Designing a nanobody against a DUF2642 protein

The target is a DUF2642 domain-containing protein from Cyanobacteriota, or possibly one domain of it.

Target sequence: MSAAQESARHPQLLDRLRHELGPEAQLVSVRQADSQRLRGVAVCAGRILSFVLEAEQNRLRTQPLFEVLEHRRLR

The binder is a nanobody of 119 residues, starting from: QVQLVESGGGLVQAGGSLRLSCAASGSTGRFLGVGWYRQAPGKQRELVATIVLDGDTGYADSVKGRFTISRDNAKNTVYLQMNSLKPEDTAVYYCRHFELYGRKVLSYWGQGTQVTVSS

Predicted starting complex, target first:
């Protein structure tokens, strides 16, 4: 499944991720981890991140898979 | 199970160039990204370059402008072109490969390739 297809399936989560990470964020994968948590992978501005959304607390946590380096955008 | 083969290391004089390769075999997951790390004797492993699934790249300040990371998708191989090498670039270089298998993130390390830059 493409990132565009995954992002289209979760518009509210995508909006939340873009608020936290920036407008270029895209969802790569989303899964229901348990009754209270969504987990997945996102990309934004040269970063790839895992995330957890805790539904009751409405808390989004992200963790970069790599240490943050200076972004270099390919055109 | 993914296996990573690093190659391209060796001995080179300062100012020279080397091209490292990280070839992934046995991959059945979706590519997420590769980082090149290096570890000099007595020092901690440090991240020097990354490439992610959208093609964006990142570099540590110490290598910016000298190193270029790239990927050949058809060969599932990531390269690190290292130009204008300095003795302080001497280290064992490792690639770390992230992929999405099903809905889980998996990562793998290569065994490392030695780069030695003589003054």
């Amino acid at each position: 499944m493409s990132a565009a297809q995954e992002s289209a399936r979760h518009p509210q989560l995508l909006d939340r991720l873009r608020h936290e990470l920036g407008p270029e964020a895209q969802l790569v994968s989303v899964r229901q981890a348990d009754s209270q948590r969504l987990r997945g992978v996102a990309v934004c501005a040269g970063r790839i991140l895992s995330f957890v959304l805790e539904a009751e607390q409405n808390r989004l946590r992200t963790q970069p898979l790599f240490e943050v380096l200076e972004h270099r955008r390919l055109r | 199970q993914v296996q990573l083969v690093e190659s391209g290391g060796g001995l080179v004089q300062a100012g020279g160039s080397l091209r490292l390769s990280c070839a992934a075999s046995g991959s059945t997951g979706r590519f997420l990204g590769v980082g090149w790390y290096r570890q000099a004797p007595g020092k901690q492993r440090e991240l020097v370059a990354t490439i992610v699934l959208d093609g964006d790249t990142g570099y540590a300040d110490s290598v910016k402008g000298r190193f270029t990371i790239s990927r050949d998708n058809a060969k599932n191989t990531v390269y690190l072109q290292m130009n204008s090498l300095k003795p302080e670039d001497t280290a064992v270089y490792y690639c770390r490969h992230f992929e999405l298998y099903g809905r889980k993130v998996l990562s793998y390390w290569g065994q490392g390739t030695q780069v030695t830059v003589s003054s």

Numbering is sequential along each chain, with no antibody scheme. The target's site combines hydrophobic strand residues (V28, V41, V43, I48) with hydrophobic loop residues (L65, F66, L69), alongside charged ones such as R31, E67 and E70.

At the start, binder L32 in CDR1 and V52 and L53 in CDR2 cover the strands. Binder L47 in the framework, T50 in CDR2 and F98 in CDR3 gather around target F66.

All structures and binding outcomes here are computational estimates, and none has been measured. Each design is made from, and compared with, the best one so far, called the parent.

1. Suppose the parent acquires L100R: which way does binding move? Prediction: downward, most likely. Binder L100, in CDR3, rests against target S29. With arginine there, the model finds no reliable way to seat the binder. A long, charged side chain may be a poor substitute for leucine so near target R31. The starting design remains the parent.

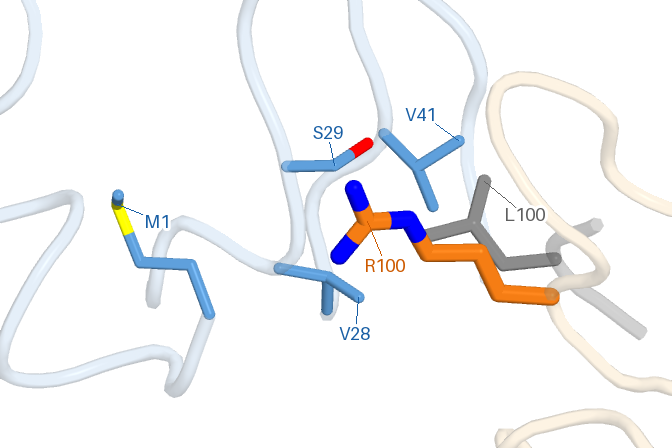
L100R beside target M1, V28, S29 and V41, with the old side chain gray, the new one orange and target residues blue. Here and below, any dashes link polar atoms that lie close in one sampled model; some don't hold up in repeat predictions, and the text doesn't count them.

2. How does V34I+G102S compare with the parent in affinity? Prediction: it falls short. Binder V34 in CDR1 only grazes target F66, and G102 in CDR3 has no lasting contact. The variant cannot be placed with confidence, and such sparse contacts do not explain the loss. Neither replacement is kept.

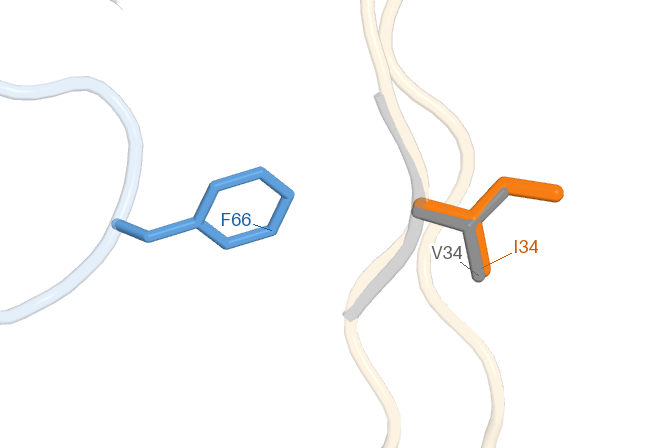
V34I near target F66, with the variant laid onto the parent's pose.

3. Is V52M+R103Y a weaker or stronger partner for the target? Prediction: weaker, it appears. In the parent, binder V52 lies against target G46 and I48, while R103 in CDR3 leans on target R31. No dependable pose emerges for the variant. Either the longer methionine or the rigid tyrosine ring may fit poorly, and the pair is dropped.

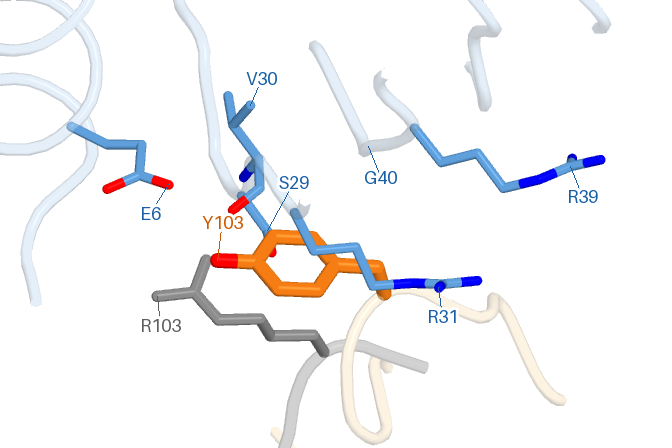
R103Y near target S29, V30 and R31, with the variant laid onto the parent's pose.

4. Would L53F+R103G bind more weakly than the parent, or more strongly? Prediction: more strongly, most likely. Binder F53 keeps leucine's contacts with target V28 and V43 and also reaches I48. Where binder R103 lay against target R31, G103 makes a backbone hydrogen bond to it. Elsewhere, binder L32 gains target V41, and binder V105 gains target L65. Fuller hydrophobic coverage and the separation of two positive charges may both help, though their shares are unknown. This design becomes the parent.

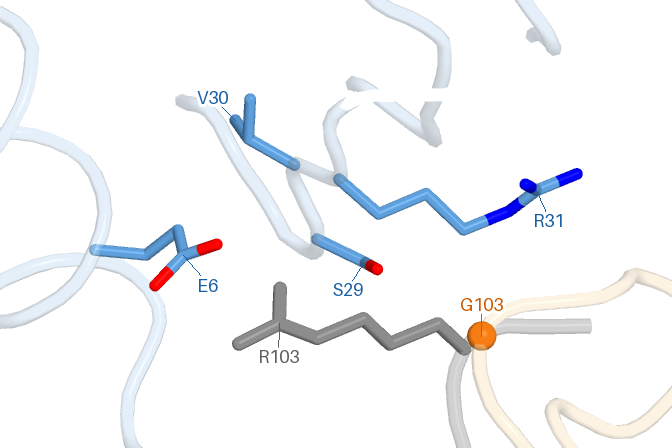
R103G with target E6, S29, V30 and R31.

5. Does V52L+F53V leave affinity intact? Prediction: no, it drops sharply. Binder V52 touches target I48, and F53 spans target V28, V43 and I48. The variant has no trustworthy pose. Valine may be too short to cover the ring's patch, but this pair alone cannot assign the blame. The parent stands.

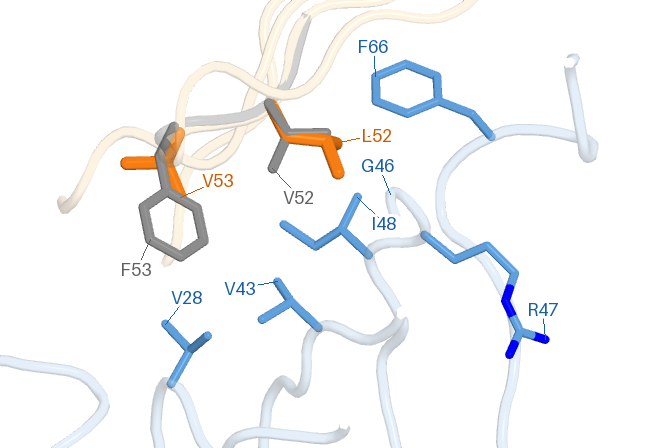
V52L+F53V near target V28, V43, I48 and F66, with the variant laid onto the parent's pose.

6. If the parent takes on T50V, where does binding go? Prediction: down, most likely. Binder T50 sits against target F66, and with valine the binding arrangement becomes uncertain. Valine has nearly the same shape, with a methyl in place of the hydroxyl, which suggests that the hydroxyl matters even beside an aromatic ring. The contacts do not show why. T50 stays.

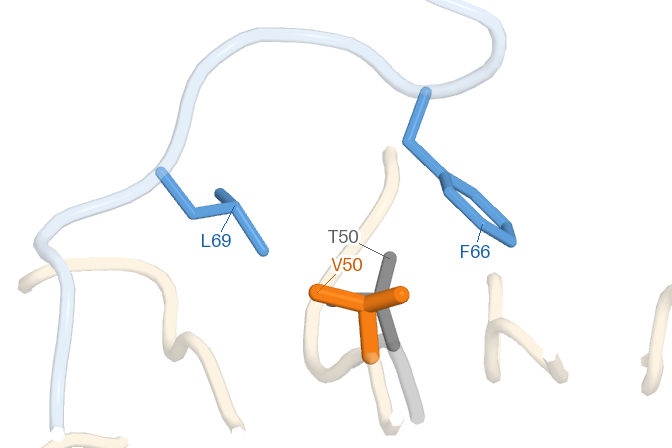
T50V with target F66 and L69.

7. How does the affinity of L32I+D56F stand against the parent's? Prediction: it is lower. Binder L32 contacts target V41, I48 and L65, while D56 in CDR2 lies against target G46. The model cannot settle on a complex for the variant. Isoleucine's branching near the backbone could disturb the packing, or phenylalanine could be too bulky for its place. Both are set aside.

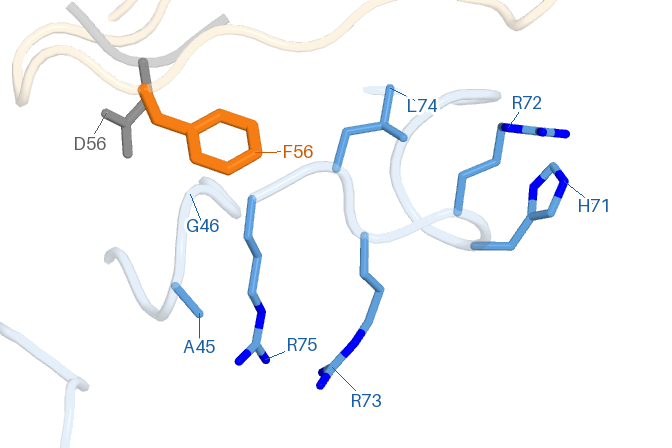
D56F near target G46, R73, L74 and R75.

8. Does V34L+T50I make a weaker or a stronger partner? Prediction: much weaker, it appears. Binder V34 brushes target F66, and T50 presses on the same residue. Both replacements add bulk, so crowding around F66 is plausible, as is a cost from losing the hydroxyl again. With no reliable pose, these remain inferences. The parent is unchanged.

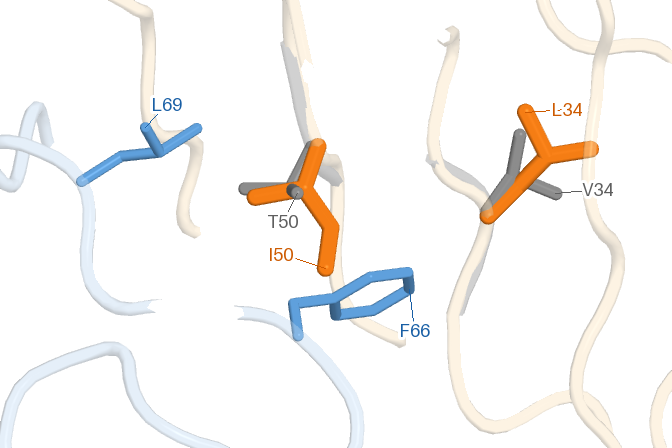
V34L+T50I near target F66 and L69, with the variant laid onto the parent's pose.

9. Would F53D hold the target more loosely or more tightly? Prediction: far more loosely, most likely. Binder F53 covers target V28, V43 and I48, and with aspartate no convincing complex forms in the model. A short, charged side chain probably leaves this patch uncovered, and it would give up water without finding a polar partner. F53 is retained.

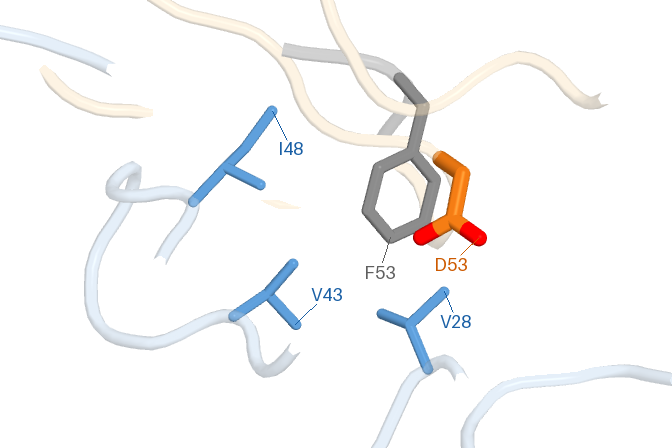
F53D with target V28, V43 and I48.

10. Does affinity stay the same with R30D+T50S? Prediction: no, it drops. Binder R30, in CDR1, hydrogen bonds to the backbone of target M1 and V28, whereas D30 scarcely reaches M1. Binder S50 still contacts target F66, as threonine does. The lost bonds are the likelier cause, since aspartate lacks arginine's reach and donor groups, though serine may contribute. Neither is carried forward.

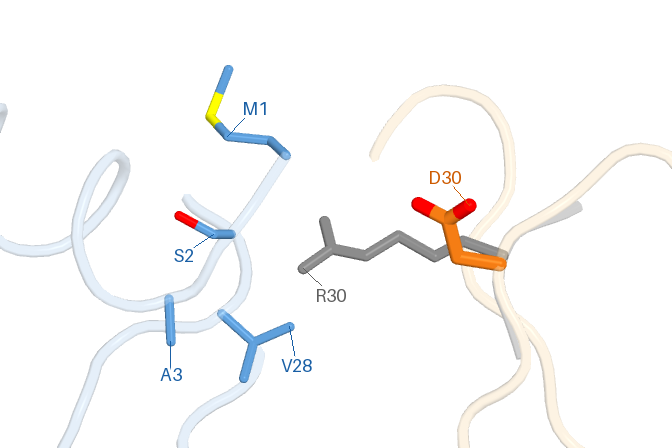
R30D with target M1, S2, A3 and V28.

11. Imagine the parent with Y59W+F98Y: which way does binding shift? Prediction: upward, most likely. In CDR2, binder Y59 lies against target R72. W59 keeps that contact and adds packing and a backbone-to-backbone hydrogen bond with target E70. Binder Y98 preserves phenylalanine's contacts with target L65 and F66, and its hydroxyl bonds to the L65 backbone. Each replacement keeps an aromatic contact while gaining a polar one, so either could account for the improvement. Both enter the parent.

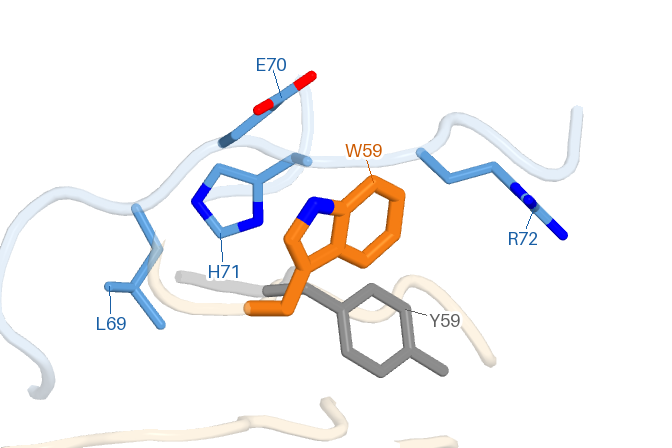
Y59W with target L69, E70, H71 and R72.

12. How does V52L alone compare with the parent? Prediction: it outperforms it by a wide margin. Binder V52 touches only target I48, while L52 reaches G46, I48 and F66, apparently bridging the strand and loop patches. Binder Y37 gains packing against target F66 and E67, binder D56 bonds to the backbone of target R75, and a close approach of like charges between binder D61 and target E70 disappears. This becomes the parent. The result also points to F53V as the trouble in design 5, although the parent has changed since then.

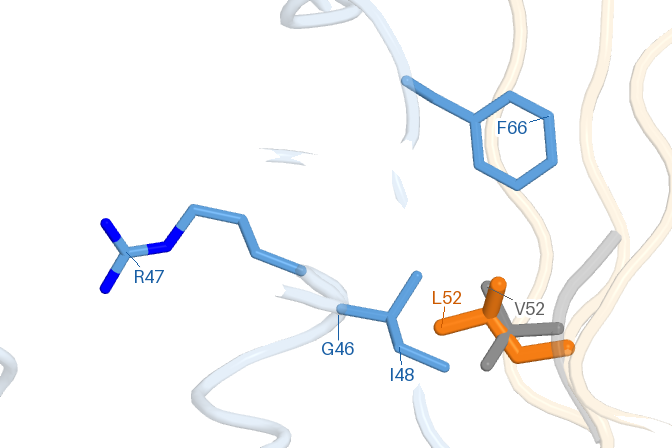
V52L with target G46, R47, I48 and F66.

13. Is R30V+Y98L a stronger or weaker partner? Prediction: weaker, it appears. Binder V30 has no lasting contact where arginine bonds to the backbone of target M1 and V28. Binder L98 still meets target L65 and F66 but loses tyrosine's hydrogen bond. Binder R96 now bonds to the L65 backbone, seemingly without making up the difference. Both replacements remove donors, and either may be costly. The parent stands.

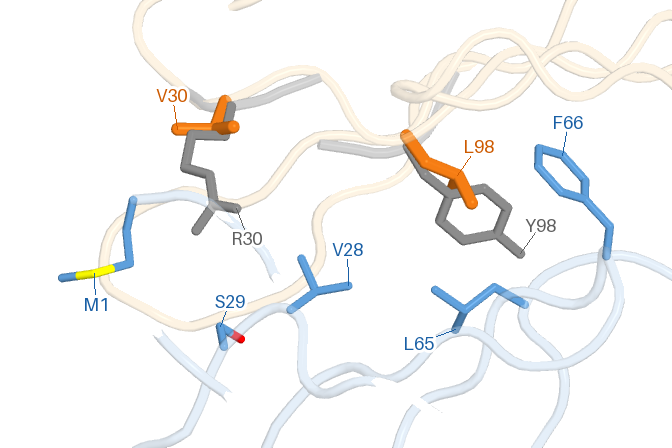
R30V+Y98L near target M1, V28, L65 and F66.

14. Would D56G weaken binding or strengthen it? Prediction: weaken it, most likely. Binder D56 contacts target G46 and L74 and hydrogen bonds to the R75 backbone, while glycine holds none of these. Binder R30 also loses its bond to target V28, and binder D61 loses its packing and backbone bond with target E70. The aspartate may therefore steady the wider interface, and it stays.

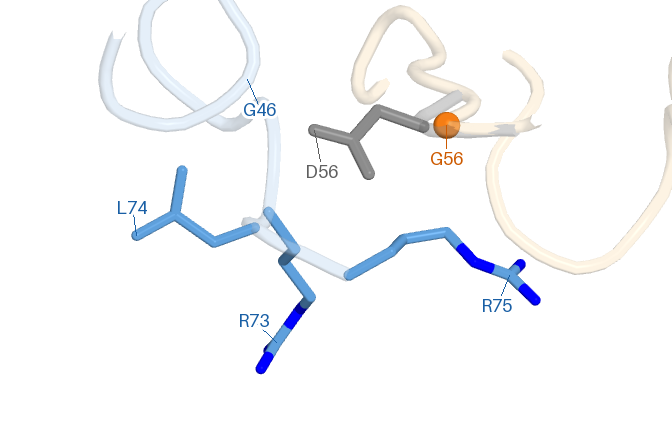
D56G with target G46, R73, L74 and R75.

15. Is affinity unchanged by L32T? Prediction: no, it falls steeply. Binder L32 nestles against target V41 and I48, and the threonine variant cannot be docked reliably. A shorter, more polar side chain probably cannot cover these hydrophobic residues. The parent keeps L32.

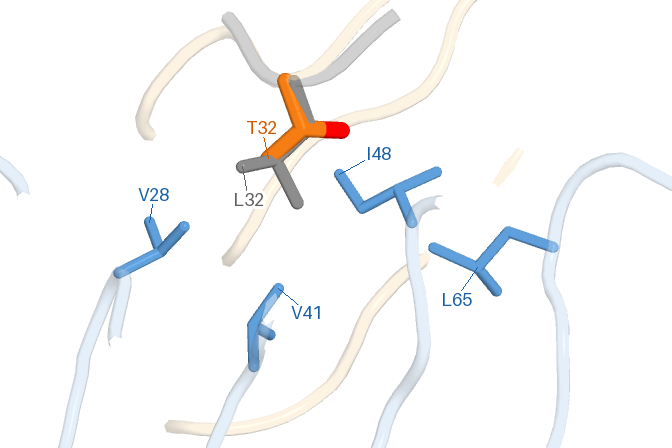
L32T with target V28, V41, I48 and L65.

16. If Y98S enters the parent, in which direction does binding move? Prediction: downward, most likely. Binder Y98 lies against target L65 and F66 and bonds to the L65 backbone, whereas serine only skims them. Binder Y37 and L47 also lose target F66. Target L65 gains packing from binder L32 and a hydrogen bond from binder R96, but these apparently cannot replace the ring and its hydroxyl. Y98 remains.

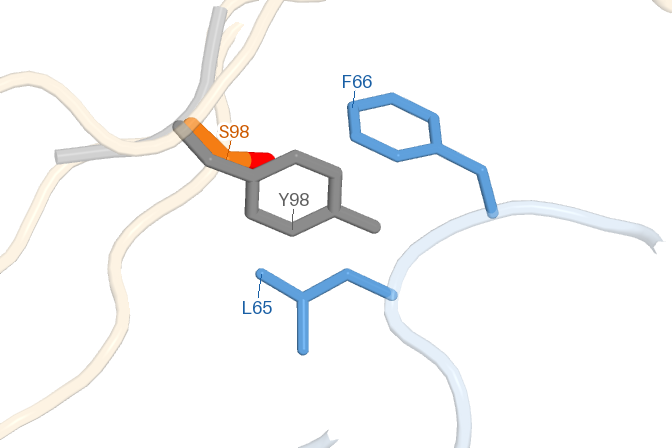
Y98S with target L65 and F66.

17. Where does L32F+G102D stand in affinity relative to the parent? Prediction: far below it. Binder L32 contacts target V41 and I48, and G102 lightly brushes target R31. Aspartate could in principle pair with that arginine, but there is no credible pose to support this. The ring may crowd the strands, or CDR3 may need glycine's flexibility. Both replacements are dropped.

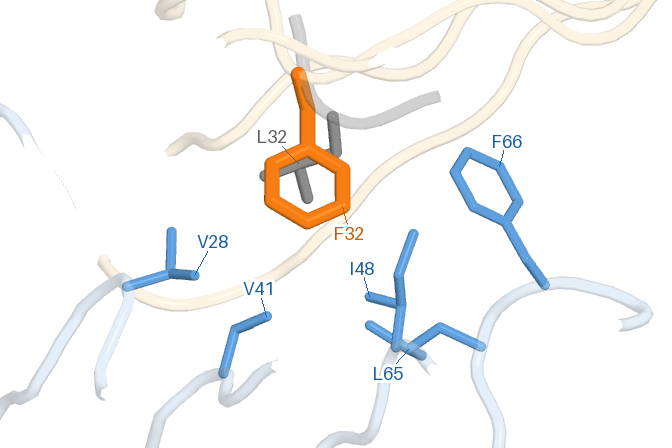
L32F near target V41, I48, L65 and F66.

18. Would G55V bind more strongly than the parent, or more weakly? Prediction: much more weakly, most likely. Binder G55 in CDR2 only grazes target R73 and R75, and valine makes no stable contact. The larger changes are next door: binder D56 loses target L74 and its bond to R75, and binder T57 loses its backbone pairing with target R73. Glycine probably permits a turn that positions these neighbours. The parent is kept.

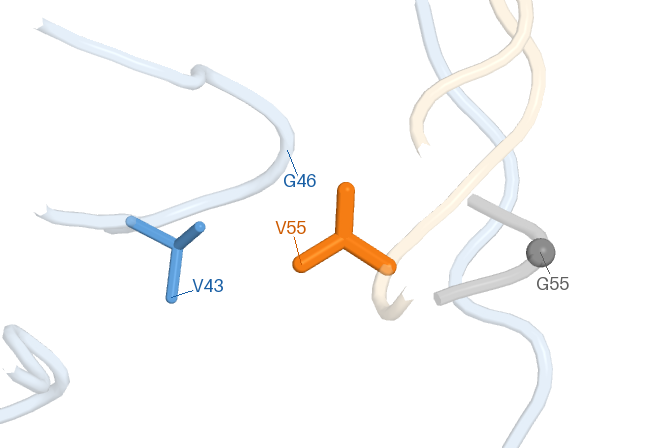
G55V near target V43 and G46, with the parent laid onto the variant's pose.

The best overall is design 12, which carries V52L+L53F+Y59W+F98Y+R103G. It is predicted to bind far better than the starting nanobody, and its interface is modelled with confidence.

Final sequence: QVQLVESGGGLVQAGGSLRLSCAASGSTGRFLGVGWYRQAPGKQRELVATILFDGDTGWADSVKGRFTISRDNAKNTVYLQMNSLKPEDTAVYYCRHYELYGGKVLSYWGQGTQVTVSS

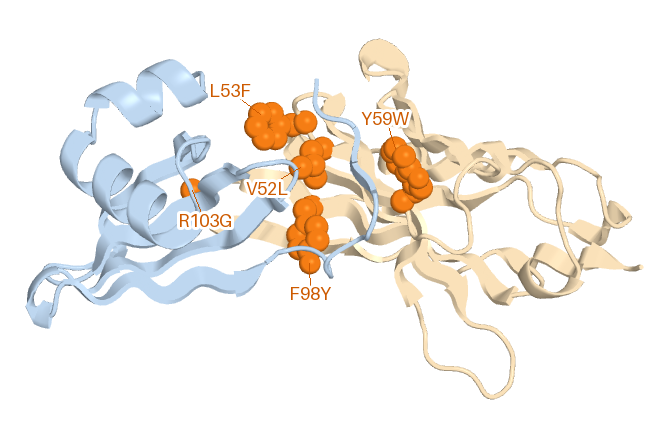
The final complex, with the target pale blue, the binder pale orange and side chains that differ from the start as orange spheres.

What, then, does this target want from a binder? The predictions favor hydrophobic side chains of well-matched size at the centre: binder L32 against target V41 and I48, binder F53 over target V28, V43 and I48, and binder L52 linking target I48 to F66. Of the replacements kept, only V52L shows its benefit in isolation. Around target L65 and F66, they favor tyrosine at binder 98, offering both a ring and a hydrogen bond, and threonine at 50, supported by framework Y37 and L47.

At the edges, the predictions favor hydrogen bonds to the target's backbone: binder R30 to M1 and V28, binder D56 to R75, and binder T57 to R73. In the final model, binder W59 pairs with the backbone of target H71 and lies along H71 to R73. Glycine suits binder 55, and at 103 it offers its backbone to target R31.

The predictions disfavor small polar or charged side chains at binder 32, 53 and 98, valine at 50 or 55, glycine at 56 and arginine at 100. Replacing binder R30, V34 or G102 also accompanies predicted losses, though only in pairs that leave the cause uncertain.